Antibody Fv variants against a STAS domain-containing protein

The starting antibody covers a surface of the STAS domain-containing protein built largely from loops. Its heavy chain lies over a mostly nonpolar, proline-rich patch, while its light chain meets a polar rim of arginine, histidine and glutamates.

Target sequence: MTEIHSHVLDPGRNRNGEDPLVPFLLGARHMPVAISARDVLRLDAHRLQILLVAQRQWQAEELPFTLSDITESFRAGLERLGLPATQFDRENAEPGPASGPENGKEALQ

Starting Fv: VH: QVQLVQSGAEVKKPGASVKVSCKAFGYTFTDSVIHWVRQAPGQGLEWVGWIFINFPWIRYAQKFQGRVTMTRDTSISTAYMELSRLRSDDTAVYYCARALPGHFGTLASWGQGTMVTVSS VL: DIQMTQSPSSVSASVGDRVTIACQASQYIEDYLNWYQQRPGKAPQLLIYAASTLHSGVPSRFSGSGSGTDFTLTINSLQPEDFATYYCQQGLKGSLTFGGGTKLEIK

Structure prediction before any mutation:
């Protein structure tokens, strides 16, 4: 059972079909989302591309896209595939405190 | 029906803080986002920010960053907006509004408004 | 931020008239455009969302059209209760912005 804002990534790719991540993202379009990587055993390039496209889309709409429970194996996978290990970390930032000296970089930090 | 009831009018001095409450009736409070919108006398509507009830998601308009804090208490179905270091141009009616389900940026249900007057 | 420009800023009309209010976004917002009515001394009320969908309980004399950057609210056969201020608002981005409002006054 999946809440409209929440999804847990499958451990690996589904042999017989579309990644459940895709229909989740389509149904949650234009809503904040929280995605957990807690079950992921190995990051594959196909799922990574879906996550990267979604991250850009949610960022362009100024809506939260959060990826949580990121393991060291997942981070190593990012680096193997040419991305920073911190690629998805900034979307997990809590809203900023009351005094920020910089323009426009509040809750997304 | 969905009903949002706000706290009463407030008169404040410059430099003080104000905390406005928004209590929800007739729906499950934890499944929504609450927006805050203000309107200065004779002026248009200005978005202040929003708070999501079930997730740690909060956003403030850049103009208010550093002076506004939004919180919620799900046990009494209430959202709060606190604005600090008040100035005379913060005089406005402050509204809370609930988004239409499935339409994050569509403000379907509005509180009655809370007049905040900042004067010396 | 997406700038929302309404025109006219005010309009005078008689009961029974047809009135059109325009709203322009400074960038493409698809159909994420909402219209609100605000009667004097009252909170705003949602009229139309997704550019053209009437909110529950809104009379059919209200209609909305447009997509992209140019949007229109039309009120056919004005009634006395329609004399109010109307606001457009973009809901594409999580940082919402409103138009400046259009005051509809009795002639």
């Amino acid at each position: 059972m999946t809440e409209i804002h929440s999804h847990v990534l499958d451990p690996g790719r589904n042999r017989n079909g579309e990644d459940p991540l895709v229909p989740f993202l389509l149904g949650a379009r234009h809503m904040p989302v929280a995605i957990s990587a807690r079950d992921v055993l190995r990051l594959d390039a196909h799922r990574l591309q879906i996550l990267l496209v979604a991250q850009r889309q949610w960022q362009a709409e100024e809506l939260p896209f959060t990826l949580s429970d990121i393991t060291e194996s997942f981070r190593a996978g990012l680096e193997r595939l040419g991305l920073p290990a911190t690629q998805f970390d900034r979307e997990n930032a809590e809203p900023g405190p009351a005094s920020g000296p910089e323009n426009g970089k509040e809750a997304l930090q | 029906q969905v009903q949002l009831v706000q706290s009463g009018a407030e008169v404040k001095k410059p430099g003080a803080s104000v905390k406005v409450s928004c209590k929800a009736f007739g729906y499950t409070f934890t499944d929504s986002v609450i927006h805050w919108v203000r309107q200065a006398p004779g002026q248009g509507l200005e978005w202040v920010g929003w708070i999501f009830i079930n997730f740690p998601w909060i956003r403030y308009a850049q103009k208010f960053q550093g002076r506004v804090t939004m919180t919620r208490d799900t046990s009494i179905s209430t959202a709060y907006m606190e604005l600090s270091r008040l100035r005379s141009d913060d005089t406005a009616v402050y509204y809370c509004a609930r988004a239409l389900p499935g339409h994050f940026g569509t403000l379907a249900s509005w509180g009655q408004g809370t007049m905040v007057t900042v004067s010396s | 931020d997406i700038q929302m420009t309404q025109s006219p800023s005010s309009v005078s009309a008689s009961v029974g008239d047809r009135v059109t209010i325009a709203c322009q976004a400074s960038q493409y917002i698809e159909d994420y455009l909402n219209w609100y009515q605000q009667r004097p001394g009252k909170a705003p009320q949602l009229l139309i969302y997704a550019a053209s969908t009437l909110h529950s309980g809104v009379p059919s004399r209200f209609s909305g059209s447009g997509s992209g950057t140019d949007f229109t609210l039309t009120i056919n056969s004005l009634q006395p209760e329609d004399f109010a201020t109307y606001y457009c608002q973009q809901g594409l981005k999580g940082s919402l912005t409103f138009g400046g409002g259009t005051k509809l006054e009795i002639k």

All structures and binding outcomes here come from computation, and none has been measured. Binder residues carry H: or L: for the heavy or light chain, and target residues have no prefix. Numbering runs sequentially along each chain rather than following an antibody scheme.

At the outset, H:Trp50, H:Phe52 and H:Trp57 of CDR-H2, together with H:Phe104 of CDR-H3, cover the patch formed by Pro32, Ala34, Leu63, Pro64 and Thr66. CDR-L1 meets Arg29 and His30, and CDR-L3 runs along Glu61 and Glu62. This design is the first lead.

1. H:P101S, in CDR-H3, leaves computed binding about where it was. The pose shifts, but neither proline nor serine holds a steady contact with the target, which may be why exchanging a rigid ring for a small polar side chain matters so little. The starting design remains the current lead.

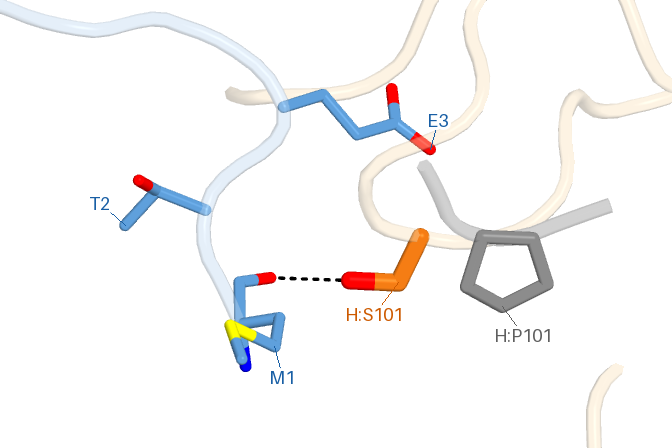
H:P101S near Met1, Thr2 and Glu3, with the old side chain in gray, the new one in orange and target residues in blue. Here and below, any dashes link polar atoms that lie close in one sampled model; a bond that most other predictions lack is treated as absent in the text.

2. L:Y32L, in CDR-L1, is expected to help. Leucine rests against His30 as tyrosine did, but in the adjusted pose L:Glu30 gains a hydrogen bond to His30 and L:Leu92 reaches Glu61. The smaller side chain probably preserves nonpolar contact with the histidine while letting its neighbours settle in. This variant becomes the current lead.

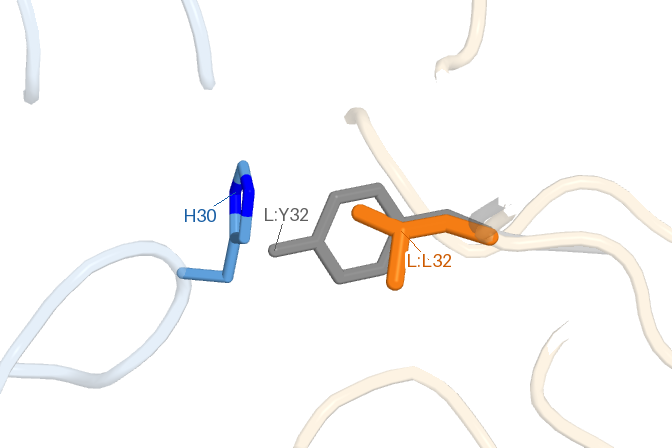
L:Y32L beside His30, with the old binder superimposed on the new pose.

3. Combining H:D31W in CDR-H1 with L:G94Y in CDR-L3 gives a large predicted loss. In the current lead, H:Asp31 has no stable partner on the target, while L:Gly94 makes a main-chain hydrogen bond with the backbone of Glu61. The variant cannot be placed reliably, so its contacts offer no explanation. A tyrosine might crowd that close backbone approach, but the tryptophan could also be responsible. Both are dropped.

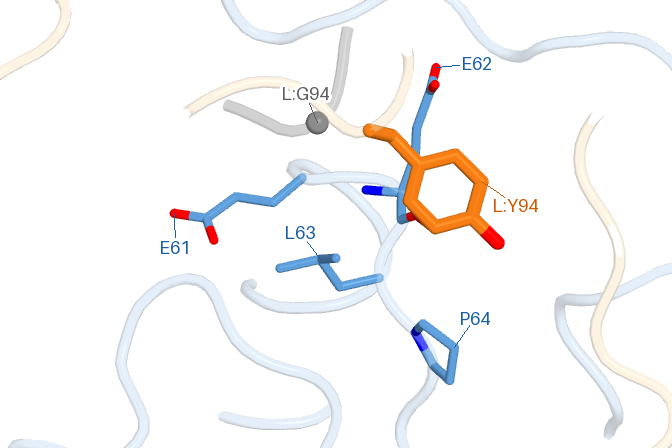
L:G94Y with the target stretch from Glu61 to Pro64.

4. With H:F52V in CDR-H2 and H:A99I in CDR-H3, computed binding goes up. H:Phe52 lay on Pro32, whereas the valine meets Ile4, which H:Trp57 now touches too. H:Ile99 reaches Glu3, where alanine made no lasting contact. Engaging the target's N-terminal segment is a plausible source of the gain, though neither mutation is tested alone. Both enter the current lead.

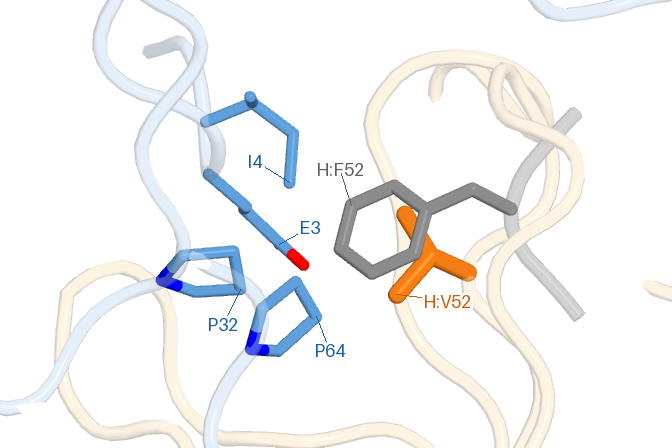
H:F52V among Glu3, Ile4, Pro32 and Pro64.

5. The CDR-L3 variant L:L92N is expected to be a much weaker binder. Leucine leaned against Glu61, but asparagine finds no steady partner, and as the pose moves L:Ser95 loses its backbone hydrogen bond to Glu62. A new contact between H:Arg98 and Glu3 apparently cannot compensate. Glutamate has a nonpolar stem, and a leucine beside it may brace the whole binder loop. The leucine stays.

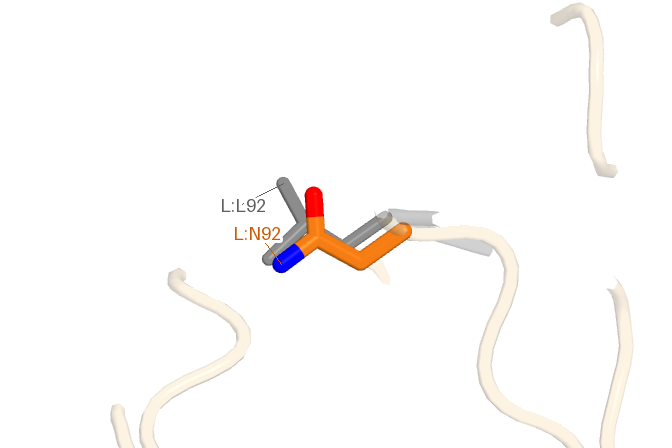
L:L92N, with the old binder overlaid on the new pose and no target residue near enough to draw.

6. L:L92V together with L:K93R ranks worse. The shorter valine gives up the contact with Glu61. Arginine, replacing a lysine that lay against Glu62, forms a salt bridge to that residue and touches Glu61. H:Arg59 also bonds to the Glu62 backbone, and H:Arg98 meets Glu3. However, L:Ser95 loses its backbone and side-chain hydrogen bonds to Glu62, suggesting that the seating of CDR-L3 matters more than an added charge pair. Neither mutation is kept.

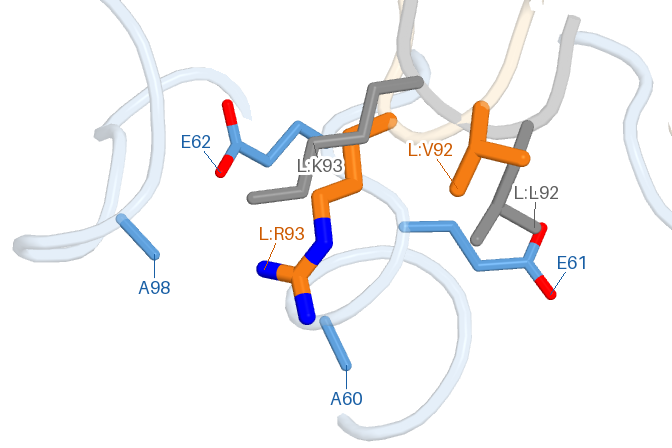
L:L92V and L:K93R near Ala60, Glu61 and Glu62, with the old binder superimposed on the new pose.

7. H:P101S, now made on the current lead, again brings no clear predicted change. This time serine hydrogen-bonds to Glu3, which proline only grazed, and the H:Gly102 backbone bonds to it as well. In exchange, Glu3 loses its hydrogen bond from the H:Val33 backbone and its salt bridge with H:Arg98. The glutamate seems simply to trade partners, and proline is retained.

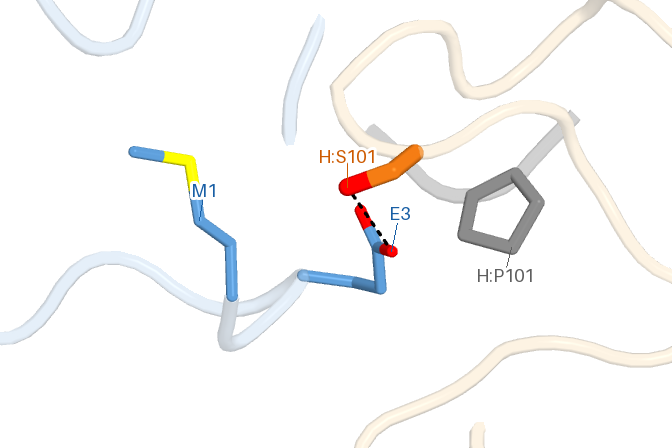
H:P101S alongside Met1 and Glu3.

8. The pair H:S32G in CDR-H1 and L:S95D in CDR-L3 is expected to hurt. Position H:32 only brushes Glu3 with either residue. L:Asp95 keeps the backbone hydrogen bond to Glu62, but replaces serine's hydrogen-bonding hydroxyl with a negative charge close to the glutamate. Repulsion is a likely cost, although H:Val52 also slips off Ile4 and the glycine may contribute. The current lead stands.

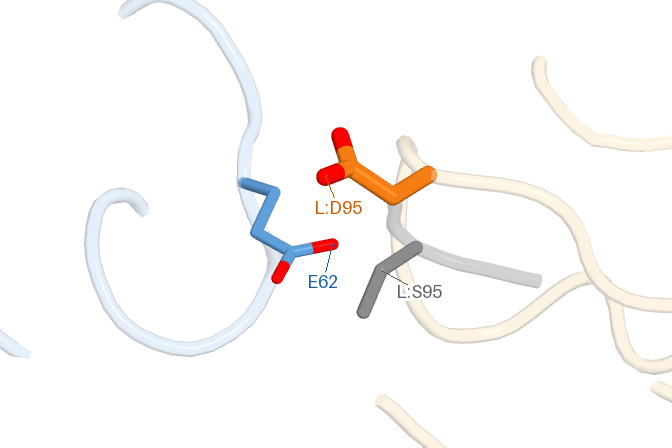
L:S95D next to Glu62.

9. Computed binding goes down with H:D31N and L:S95Q. H:Asn31 makes a backbone-to-backbone hydrogen bond with Glu3, where aspartate only skimmed Met1 and Glu3. L:Gln95 still bonds to Glu62, but no longer through its backbone, and Glu61 loses both the L:Leu92 contact and the L:Gly94 hydrogen bond. New contacts, including H:Trp57 with Glu91 and L:Lys93 with Glu61, seem insufficient. The longer glutamine may push CDR-L3 out of register, and the pair is set aside.

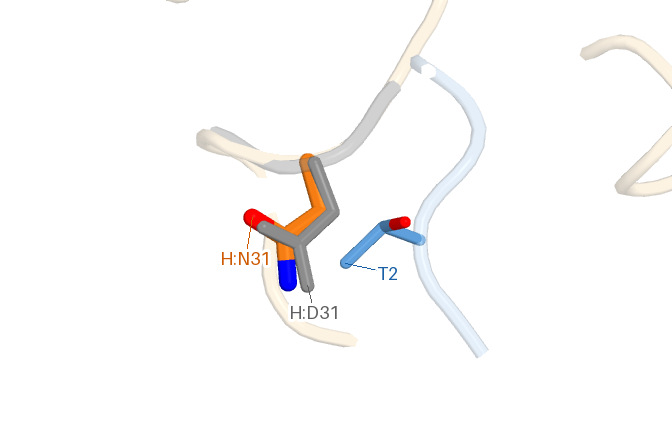
H:D31N near Thr2, with the old binder overlaid on the new pose.

10. L:L32N gives a predicted loss. Asparagine hardly reaches His30, against which leucine sat, and the hydrogen bond from L:Glu30 to His30 disappears. H:Arg72 picks up a contact with Leu108 elsewhere, but a short polar side chain at L:32 appears to support the histidine poorly. Leucine is kept.

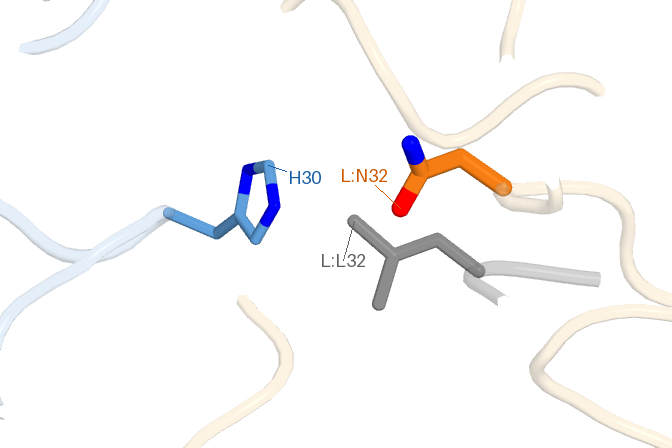
L:L32N facing His30.

11. The CDR-H2 variant carrying H:V52I and H:F55V is expected to be a stronger binder. Isoleucine, one carbon larger than valine, spans Ile4 and Pro32, while H:Val55 largely relinquishes phenylalanine's contact with Ile4. As the pose adjusts, the H:Gly102 backbone bonds to Glu3, H:Val33 exchanges its hydrogen bond to Glu3 for packing, and L:Lys93 reaches Glu61. H:Trp57 leaves Pro32 and Ala34. Either the bridging isoleucine or the room freed at H:55 could explain the gain, and both pass into the current lead.

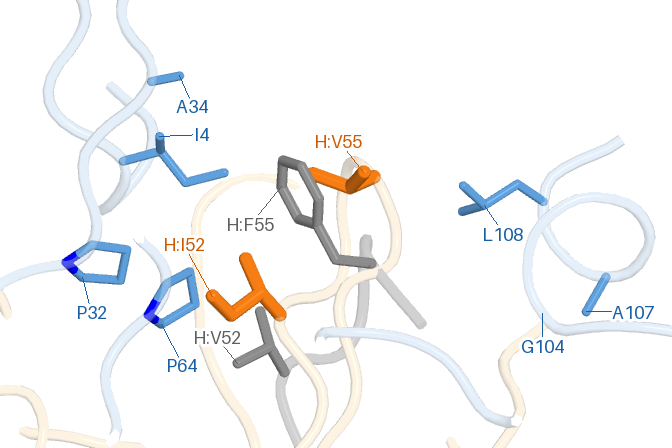
H:V52I and H:F55V with nearby target residues, including Ile4, Pro32, Ala34 and Pro64.

12. H:D31N with H:P101E ranks about level with the current lead. By now H:Asp31 lies against Met1 and Thr2 and hydrogen-bonds to the backbones of Met1 and Glu3. Asparagine, similar in shape, preserves all of this except the Glu3 bond. H:Glu101 puts a like charge near Glu3, which proline scarcely touched. Any repulsion seems small or offset, and neither mutation is adopted.

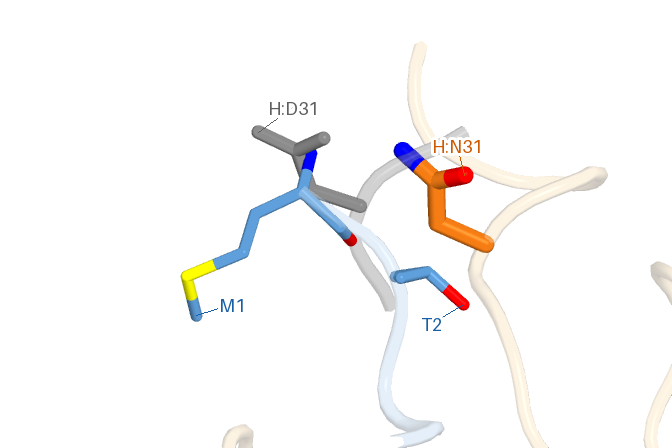
H:D31N beside Met1 and Thr2.

13. Introducing H:D31L and L:L32F lowers computed binding. H:Leu31 still covers Met1 and Thr2, but the hydrogen bonds to Met1 and Glu3 are gone. L:Phe32 stays against His30, yet the L:Glu30 hydrogen bond to His30 is missing, as it was with tyrosine. H:Ile52 gains contact with Pro64. The lost polar contacts at either site could account for the result, and the current lead is unchanged.

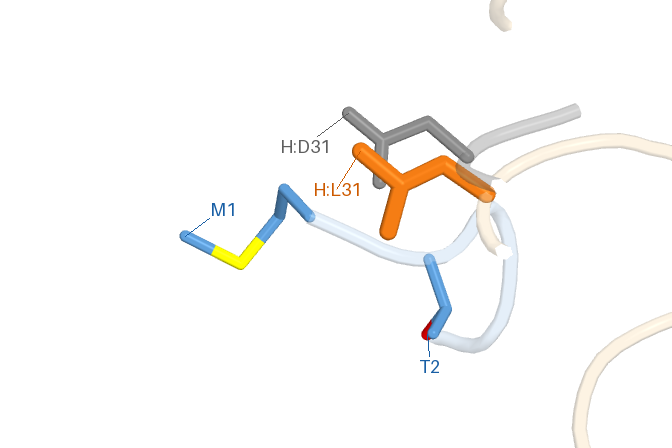
H:D31L with Met1 and Thr2.

14. L:L32Q is expected neither to help nor to hurt. The pose shifts, but glutamine lies against His30 as leucine did. Since the shorter asparagine ranked worse on an earlier lead, reach and fit appear to matter more here than strict hydrophobicity. Leucine remains in place.

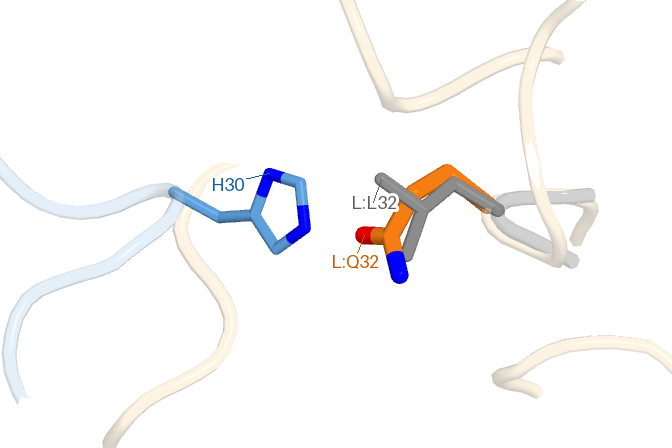
L:L32Q next to His30.

15. Computed binding holds roughly steady with H:I99T and L:G94A. Threonine loses isoleucine's contact with Glu3, while alanine keeps the main-chain hydrogen bond with Glu61 and adds contact with Glu62 and Leu63. The H:Asp31 bond to Glu3 and the L:Lys93 contact with Glu61 also lapse. A methyl group seems to fit at L:94, though gains and losses may be cancelling. Neither mutation is carried forward.

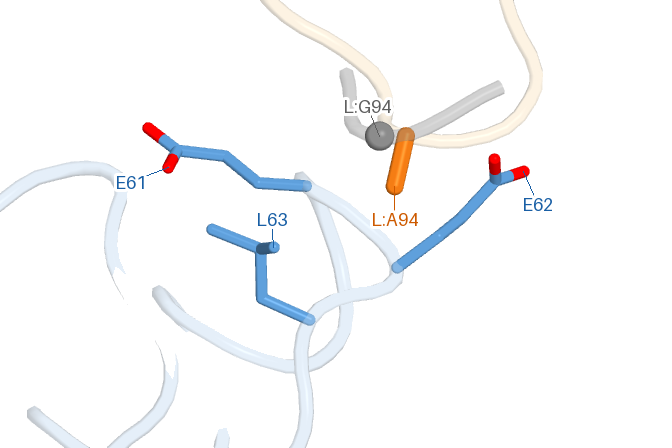
L:G94A alongside Glu61, Glu62 and Leu63.

16. H:D31E plus H:G102L, the latter in CDR-H3, ranks much the same as the current lead. Glutamate reproduces aspartate's contacts with Met1, Thr2 and Glu3. Leucine retains glycine's hydrogen bond to Glu3, which comes from the backbone and so plausibly tolerates a larger side chain. The current lead is retained.

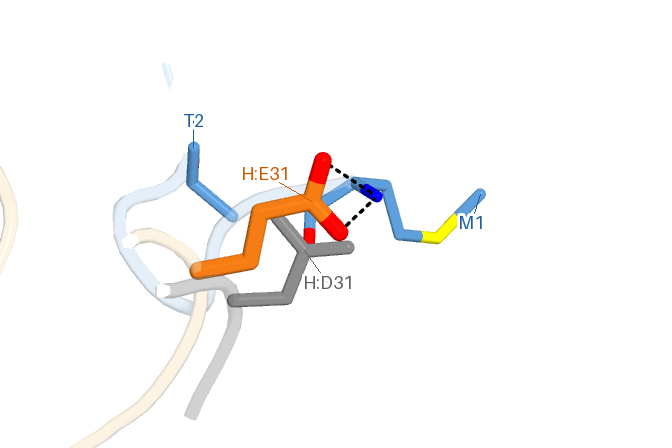
H:D31E near Met1 and Thr2.

17. The CDR-H3 mutations H:P101M and H:F104P together bring a large predicted loss. Methionine meets Met1 and Glu3, improving on proline's glancing contact. H:Pro104 keeps Met31 and Pro32 but cannot match phenylalanine's reach to Leu63. Although H:Ile52 gains Pro64, H:Asp31 loses its hydrogen bond to Met1, H:Trp57 leaves Ile4 and L:Lys93 leaves Glu61. Removing the aromatic ring and moving the proline constraint along the loop may both be costly, but the effects cannot be separated. The pair is discarded.

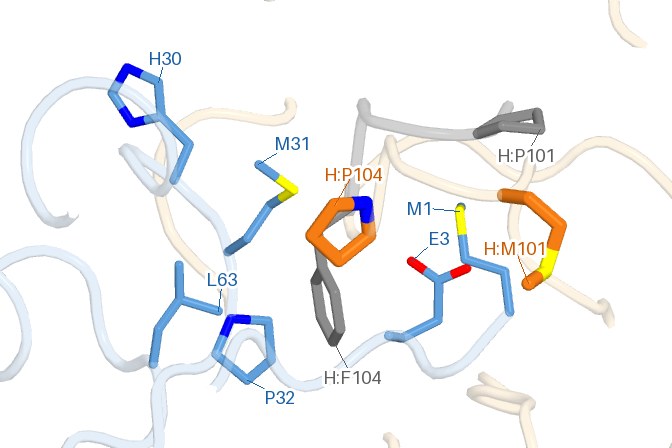
H:P101M and H:F104P among Met1, Glu3, His30, Met31, Pro32 and Leu63.

The best design overall is variant 11, which differs from the start by H:F52I, H:F55V, H:A99I and L:Y32L. It ranks far better than the starting Fv, and its interface is predicted with confidence.

Final Fv: VH: QVQLVQSGAEVKKPGASVKVSCKAFGYTFTDSVIHWVRQAPGQGLEWVGWIIINVPWIRYAQKFQGRVTMTRDTSISTAYMELSRLRSDDTAVYYCARILPGHFGTLASWGQGTMVTVSS VL: DIQMTQSPSSVSASVGDRVTIACQASQYIEDLLNWYQQRPGKAPQLLIYAASTLHSGVPSRFSGSGSGTDFTLTINSLQPEDFATYYCQQGLKGSLTFGGGTKLEIK

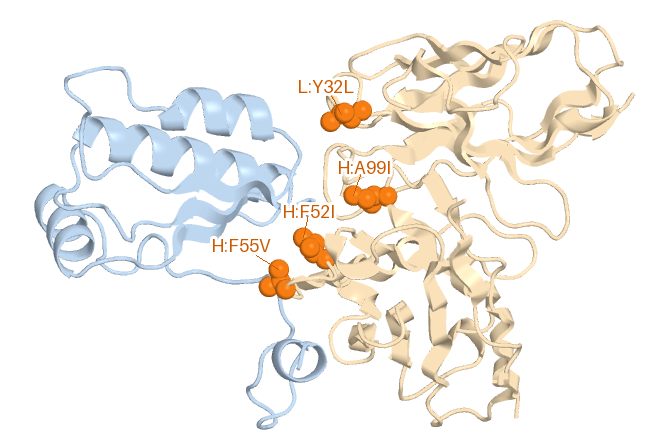
The whole final complex, with the target in pale blue, the binder in pale orange and the side chains that differ from the start as orange spheres.

On this target, the predictions favor a nonpolar centre with well-placed hydrogen bonds around it. H:Trp50 covers Pro64, H:Trp57 spans Ile4, Pro64, Thr66 and Ala93, and H:Phe104 sits against Met31, Pro32 and Leu63. Among these aromatics, branched aliphatic residues are favored at H:52 and H:55, though the evidence comes from paired mutations. At the target's N terminus, H:31 appears to suit a hydrogen-bonding side chain such as aspartate, asparagine or glutamate, while H:Val33, H:Ile99 and the H:102 backbone surround Glu3.

On the polar rim, the predictions favor leucine or glutamine at L:32 against His30, with L:Glu30 engaging both Arg29 and His30. Along Glu61 and Glu62, they favor leucine at L:92, a small residue at L:94 and serine at L:95. They argue against asparagine or an aromatic ring at L:32 and against shortening L:92 or making it polar. With less certainty, because the mutations came in pairs, they also disfavor large nonpolar residues at H:31, bulk at L:94, aspartate or glutamine at L:95 and proline at H:104. Added contacts bring no predicted gain in variants that also loosen CDR-L3's hydrogen bonds to Glu61 and Glu62.